Client: My target is an Ecp2 effector protein domain-containing protein from Sordariomycetes, or possibly one domain of it: MKLSLSTAAGAIFLASQTSAFCFEPEPVKRICYNEAGATPQNISLKEITYVTGYLRFYGSQPGNPQFWSMPLPDADNCAEWQVTTKGSTWVMAKLIGDDAASVTFDDIANTIDGGANATPEKKAAALYGCDINGGQIGVKVNTTDPRYQQAQFKNGTYTNQGIIIKLVRNPGVRNTAVQDRTGCCWIG

My starting binder is this nanobody: EVQLVESGGGLVQPGRSLTLSCAASGFTVDDNIPGWYRQAPGKQRELVAAIADDDINYADSVKGRFTISRDNAKNSIYLQMNSLRPEDTALYYCAALVIEITYTELYWGQGTQVTVSS

Co-folded model of the target and the binder:
């Protein structure tokens, strides 16, 4: 399992034809993929737990980046980038705002599982609570984290808002019908 | 119960090699994040090397000299330490971040002493 430091690794990339947005941004509210207009992903709770543990470990290592970053124009609002994977479970990120965004790996992990020591209630409210169906939600940023006081945030190069995390099934083989799907797993 | 048992420590001369071994039980090294840490006298415990799937992380101070490996059949990890230096003197711990549905916890072995001295 590998983490992409500044670009998606092995990501499904959809080219944008628009100058500002591909289309209307997806909502930041949680959407579980067993809801109407969505496609259940049949992923694994154990794999979800593994990826959150791995993200916290990765971000804690001194030689590794502290942030998952989605710079413009590379992240263009239409592409879903692979953050990490375990088995059939993929963690994907999509930039939905007008600005380049960057978040800690801890915030991604906490968004997925409710926190390292989350109560059952917090887990149920996080992406983990979408169970094997997978889902999407906007990254919940810990705004008091001193890492967000670094120059890249103070000078406006990056915001810490506007990243959606998705838990989806790894299809294994690239689907040649990619143009029939403008994004995983919820159509609005 | 989770157990980690280190072996292979000792006194070696600078420039020599040593292999540390760690047998794990109560979890599988393949499904978790095992690694080696060390603590020199008066210093904080630091990561030496860890394996997460195909990703291996080394401390900068040991890159090119130390190699971590995993034997899934024996549920064990190893640290091959080449070109040892006096600053590698430390208590070396096998450790694993054990990730389960209901908990995530870092477990430690008892440690094995490595002393690099003339």
């Amino acid at each position: 399992m590998k983490l992409s430091l500044s670009t998606a690794a092995g990501a499904i990339f959809l080219a944008s034809q628009t100058s500002a947005f591909c289309f209307e941004p997806e909502p930041v509210k949680r959407i579980c993929y067993n809801e109407a207009g969505a496609t259940p992903q049949n992923i694994s709770l154990k794999e979800i737990t593994y990826v959150t543990g791995y993200l916290r470990f990765y971000g804690s290592q001194p030689g590794n980046p502290q942030f998952w970053s989605m710079p413009l124009p590379d992240a263009d609002n239409c592409a879903e980038w692979q953050v990490t994977t375990k088995g059939s479970t993929w963690v994907m990120a999509k930039l939905i705002g007008d600005d380049a965004a960057s978040v800690t790996f801890d915030d991604i992990a906490n968004t997925i599982d409710g926190g390292a020591n989350a109560t059952p209630e917090k887990k149920a409210a996080a992406l983990y609570g979408c169970d094997i169906n997978g889902g999407q939600i906007g990254v919940k940023v810990n705004t008091t984290d001193p890492r967000y006081q670094q120059a890249q945030f103070k000078n406006g190069t990056y915001t810490n808002q506007g990243i959606i995390i998705k838990l989806v099934r790894n299809p294994g083989v690239r689907n040649t019908a990619v143009q029939d799907r403008t994004g995983c797993c919820w159509i609005g | 119960e989770v157990q980690l048992v280190e072996s292979g420590g000792g006194l070696v001369q600078p420039g020599r090699s040593l292999t540390l071994s760690c047998a794990a039980s109560g979890f599988t090294v393949d499904d978790n994040i095992p690694g080696w840490y060390r603590q020199a006298p008066g210093k904080q415990r630091e990561l030496v090397a860890a394996i997460a799937d195909d990703d291996i992380n080394y401390a900068d101070s040991v890159k090119g000299r130390f190699t971590i490996s995993r034997d899934n059949a024996k549920n064990s990890i190893y640290l091959q330490m080449n070109s040892l230096r006096p600053e590698d003197t430390a208590l070396y711990y096998c450790a694993a971040l054990v990730i389960e549905i209901t908990y995530t916890e870092l477990y430690w072995g008892q440690g094995t002493q490595v002393t690099v001295s003339s």

How does it sit on the target?

Consultant: All the structures and binding effects here are computed rather than measured. Numbering is sequential along each chain, not by an antibody scheme.

The binder's Ile33 in CDR1, with Ala50 and Ala52 in CDR2, covers Tyr54 and Phe57 on a target helix. Also in CDR2, Asp53 forms a salt bridge with the target's Lys86, while Asp55 and Asn57 hydrogen-bond to its Tyr54 and Asn64, respectively. Framework Leu47 rests on target Gln61. In CDR3, Ile99 lies against target Thr49, Tyr50 and Gly53, and Glu100 pairs with target Lys46, which Ile101 also touches.

Client: With that as the template, how does E100S affect the favourability of binding?

Consultant: It is predicted to go down, so the template stays. The binder gives up its salt bridge to target Lys46, and the mutant cannot be placed reliably. A short serine may offer too little in place of the longer side chain.

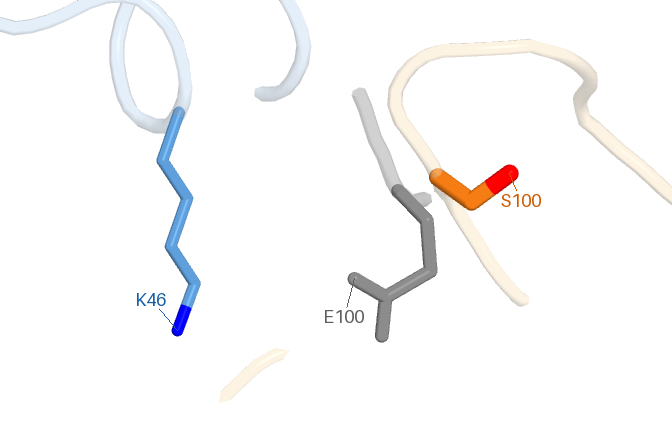
E100S beside target Lys46, with the old side chain gray, the new one orange and target residues blue. These views use one predicted model apiece and draw its polar contacts as dashes; the text follows the consensus of the predictions, so the two can differ.

Client: How does T102D fare against the template?

Consultant: Far better in the predictions, and it becomes the template. Thr102 in CDR3 has no stable partner, whereas Asp102 makes a backbone hydrogen bond with target Lys123. Binder Leu47 gains target Phe57, Leu97 replaces Ile99 against target Gly53, and Ile101 gains a backbone hydrogen bond with target Thr49, though Ile33 loses target Phe57. A negative charge near a lysine may help the loop settle.

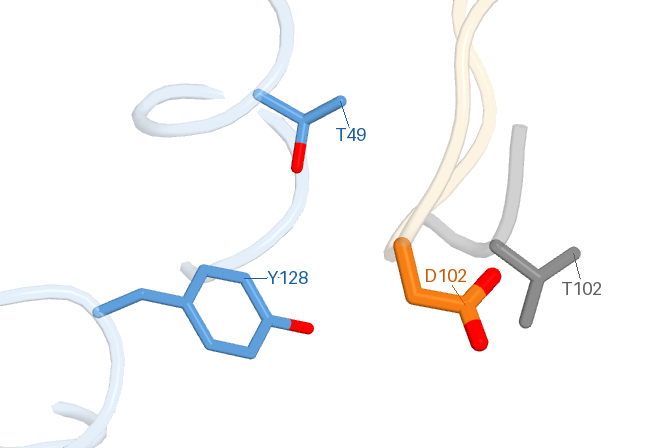
T102D with target Thr49 and Tyr128.

Client: Does I99Y with Y103S weaken or strengthen the association?

Consultant: It is predicted to weaken it greatly. In the template's CDR3, Ile99 lies against target Thr49 and Tyr50, and Tyr103 grazes Thr49. The mutant has no dependable placement. Tyrosine may be too bulky at 99, but the two effects cannot be separated.

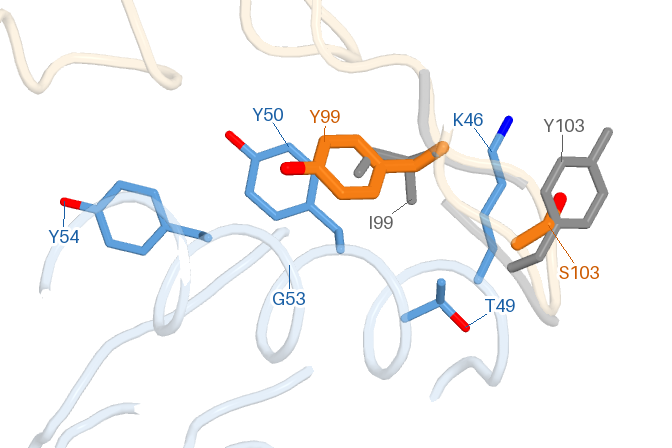
I99Y and Y103S with target Lys46, Thr49, Tyr50, Gly53 and Tyr54.

Client: What does I33Y do to the favourability of binding?

Consultant: The computed favourability drops sharply. Binder Ile33 nestles against target Tyr50 and Tyr54, and with tyrosine there the binding arrangement becomes uncertain. The target's rings probably suit a compact aliphatic neighbour better than another ring.

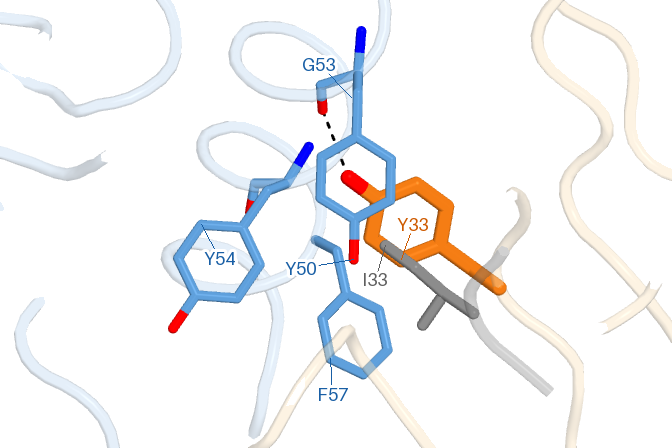
I33Y with target Tyr50, Gly53, Tyr54 and Phe57.

Client: How does the mutant with N57Y and L97K compare?

Consultant: It is predicted to fare far worse. Binder position 57 trades its hydrogen bond to target Asn64 for packing on Gln61. Leu97 sits against target Gly53, whereas Lys97 only brushes Gly53 and Phe57. A charge on that nonpolar patch could be costly, though either mutation may be responsible.

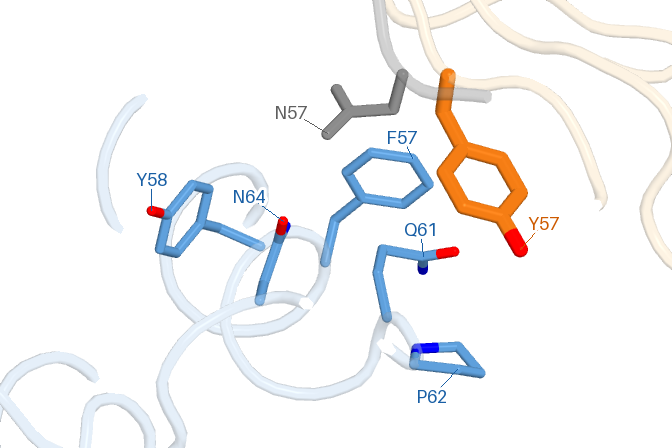
N57Y with target Phe57, Tyr58, Gln61, Pro62 and Asn64.

Client: Does D55L loosen or tighten the association?

Consultant: It loosens the modelled association considerably. The binder's leucine still meets target Tyr54 but cannot make the aspartate's hydrogen bond, which suggests that this tyrosine needs a polar partner here.

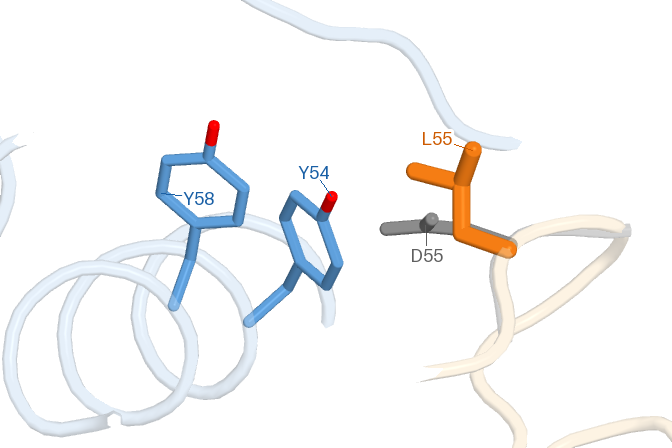
D55L with target Tyr54 and Tyr58.

Client: How is binding affected by I99E?

Consultant: It is expected to be much less favourable. Binder Ile99 gives target Thr49 and Tyr50 a hydrophobic surface, and no clear binding mode emerges with glutamate. Burying a carboxylate there probably costs more than it returns.

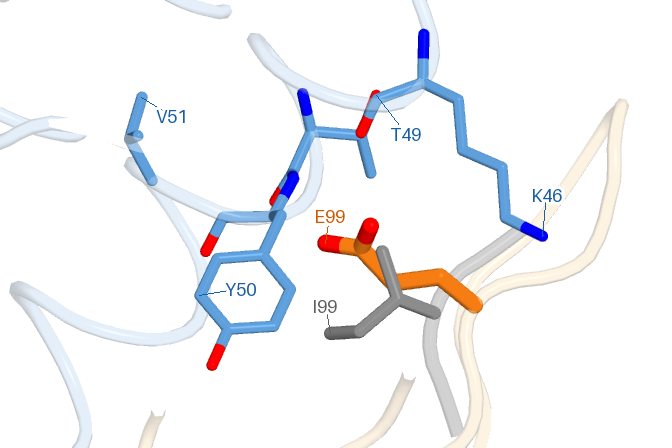
I99E laid onto the template's pose, with target Lys46, Thr49, Tyr50 and Val51.

Client: How do A50R and L97G fare together?

Consultant: Far worse, by prediction. The template's Ala50 touches target Phe57 and its Leu97 covers target Gly53, but the mutant's position is unresolved. Arginine may crowd the ring, and glycine may leave a gap or loosen CDR3. Neither is tested alone.

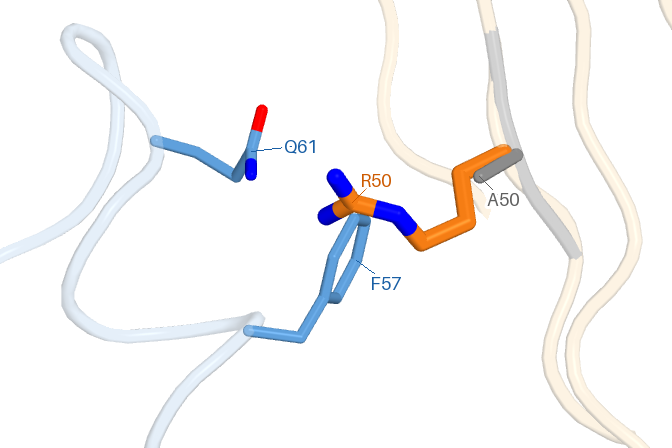
A50R laid onto the template's pose, with target Phe57 and Gln61.

Client: Does D30E weaken or strengthen the association?

Consultant: It is predicted to do neither, so the template keeps Asp30. Either acid at this CDR1 position only skims target Lys86, so the extra length seems to matter little.

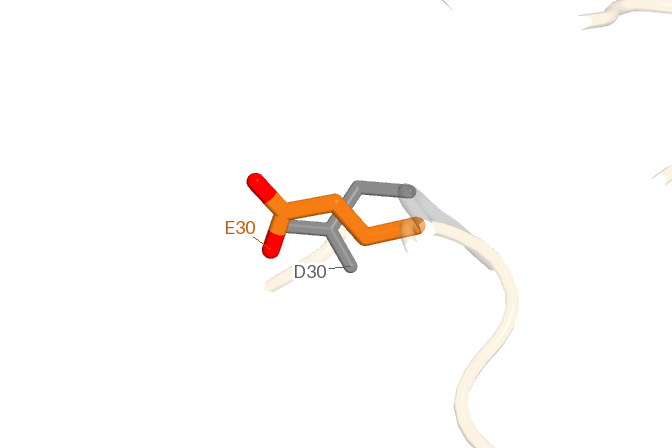
D30E, with no target residue close enough to be drawn.

Client: Which way does I33H move the favourability of binding?

Consultant: Steeply down, in the predictions. The packing of binder Ile33 against target Tyr50 and Tyr54 gives way to an uncertain pose. Histidine, like tyrosine, is flat and more polar than isoleucine, again suggesting a preference for an aliphatic side chain.

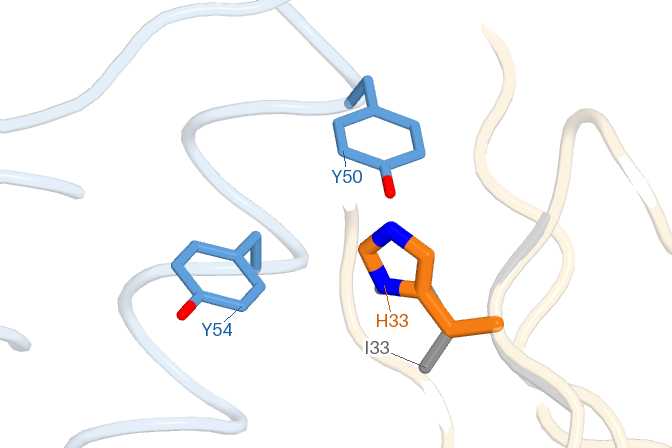
I33H laid onto the template's pose, with target Tyr50 and Tyr54.

Client: How does N32Y with L97M compare with the template?

Consultant: It is computed to fare much worse. Binder Asn32 has only a glancing contact with target Tyr50, while Leu97 rests on target Gly53. Without a trustworthy placement for the mutant, the contacts do not explain the loss or show which mutation causes it.

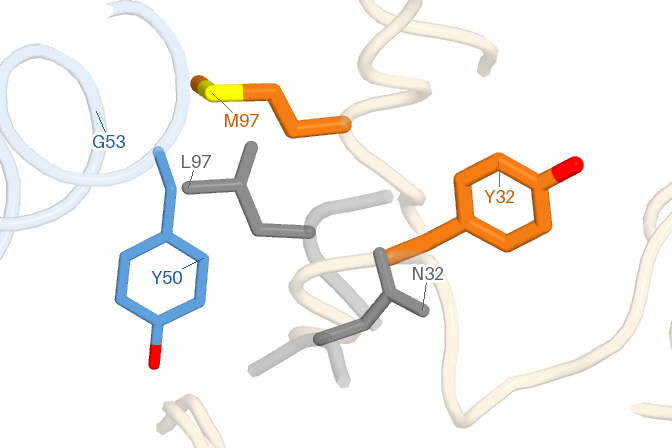
L97M and N32Y with target Tyr50 and Gly53.

Client: Does I101T strengthen or weaken the association?

Consultant: Predicted binding is about the same, and the template stays. Like isoleucine, the binder's threonine touches target Leu45 and keeps the backbone hydrogen bonds with Thr49 and Tyr128. Both side chains branch close to the backbone, which may make them interchangeable here.

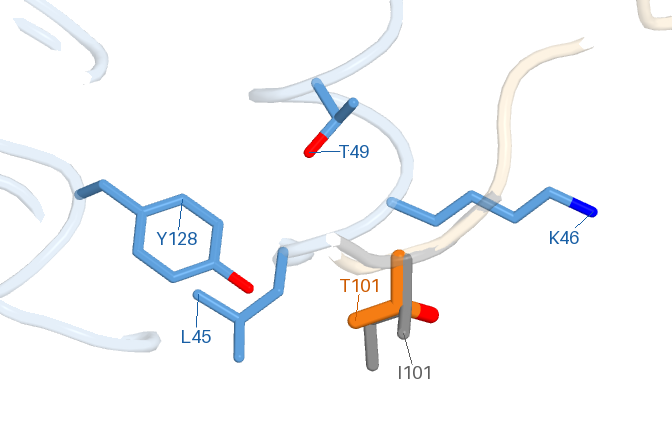
I101T with target Leu45, Lys46, Thr49 and Tyr128.

Client: What happens to binding with A52F?

Consultant: Its computed favourability falls a long way. Binder Ala52 sits against target Tyr54, and phenylalanine reaches both Tyr54 and Phe57. The added contact does not explain the loss, but a large ring may strain a fit that suits a methyl group.

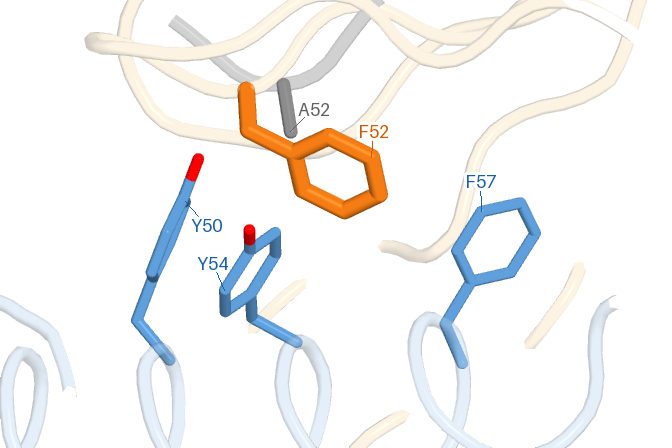
A52F with target Tyr50, Tyr54 and Phe57.

Client: How does the mutant with D30E and N57M fare?

Consultant: It is predicted to fare better, so both mutations join T102D in the template. Binder Met57 gives up the hydrogen bond to target Asn64 and lies against target Phe57, while Glu30 still only skims target Lys86. Binder Ile33 regains target Phe57, and Ile101 regains target Lys46. Since D30E alone changes little, N57M is the likelier cause, perhaps because flexible, nonpolar methionine fits well against an aromatic ring.

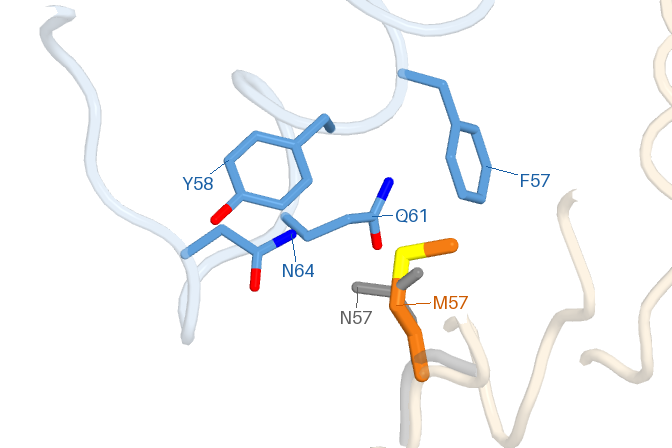
N57M with target Phe57, Tyr58, Gln61 and Asn64.

Client: Does E100Y weaken or strengthen the association?

Consultant: It strengthens the predicted association and enters the template. The salt bridge to target Lys46 goes, Tyr100 only brushes Lys46 and Thr49, and binder Ile101 loses its Lys46 contact. These changes do not explain the gain. The charge is apparently dispensable, and the contrast with serine hints that size matters.

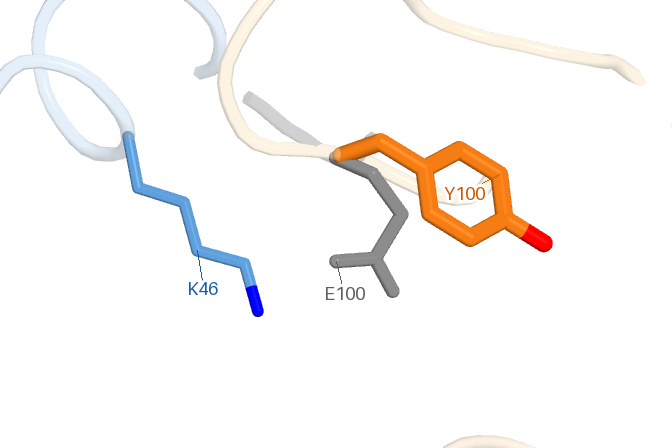
E100Y with target Lys46.

Client: How does D55S affect the favourability of binding?

Consultant: It is essentially unaffected in the predictions, so Asp55 stays. Serine loses the packing against target Tyr54 but keeps the hydrogen bond. Binder Asp54 now touches that tyrosine, and target Lys86 gains a backbone hydrogen bond with binder Glu30 and a salt bridge with Asp31. Set beside D55L, this suggests that the hydrogen bond matters more than the charge, although the new contacts may compensate.

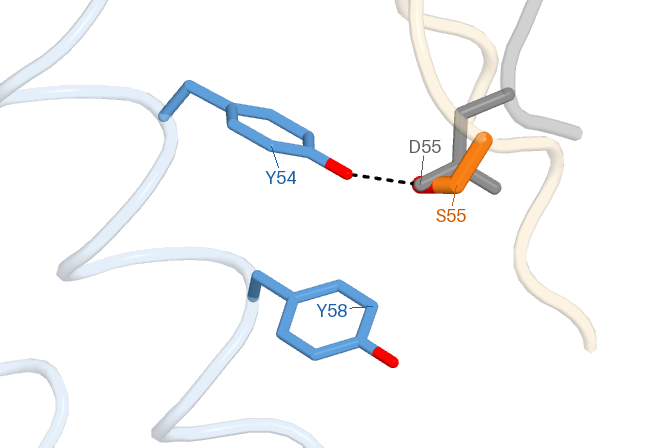
D55S with target Tyr54 and Tyr58.

Client: How do M57N and I101D fare together?

Consultant: They are predicted to fare far worse. Binder position 57 leaves target Phe57 and bonds to Asn64 again. Asp101 keeps the backbone hydrogen bonds with target Thr49 and Tyr128 but loses Leu45. Packing also goes between binder Ile33 and target Phe57, and between binder Asp55 and target Tyr54. Removing the methionine and putting a charge beside a leucine may both contribute.

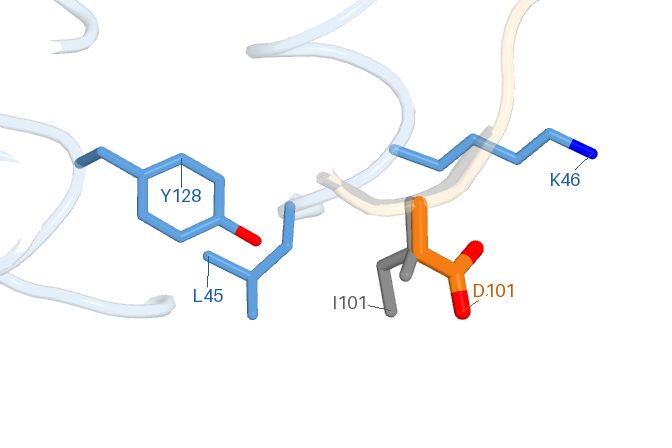
I101D with target Leu45, Lys46 and Tyr128.

Client: Which design comes out best overall?

Consultant: The one carrying D30E, N57M, E100Y and T102D. It is predicted to bind far better than the start, with a confidently modelled interface. Its sequence is: EVQLVESGGGLVQPGRSLTLSCAASGFTVEDNIPGWYRQAPGKQRELVAAIADDDIMYADSVKGRFTISRDNAKNSIYLQMNSLRPEDTALYYCAALVIYIDYTELYWGQGTQVTVSS

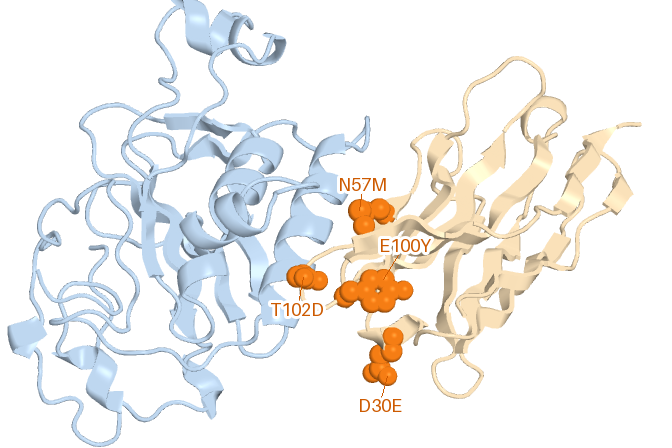
The whole final complex, with the target pale blue, the binder pale orange and the side chains that differ from the start as orange spheres.

Client: What does this target want from a binder?

Consultant: The predictions favour nonpolar cover for the target helix from Thr49 to Phe57. On the binder, that means aliphatic Ile33, Leu47, Leu97 and Ile99, small alanines at 50 and 52, and methionine at 57.

Around that core, they favour a hydrogen-bonding aspartate or serine at 55 for target Tyr54, and aspartate at 102 for target Lys123. Isoleucine or threonine at 101 covers target Leu45, with backbone bonds to Thr49 and Tyr128. Binder Asp53 pairs with target Lys86, though no mutant tests it. At 100, tyrosine is preferred to glutamate, and serine trails both.

They disfavour rings at binder positions 33 and 52, leucine at 55 and glutamate at 99. Arginine at 50, tyrosine at 99, aspartate at 101 and replacements for Leu97 also look risky, but that evidence comes only from paired mutations.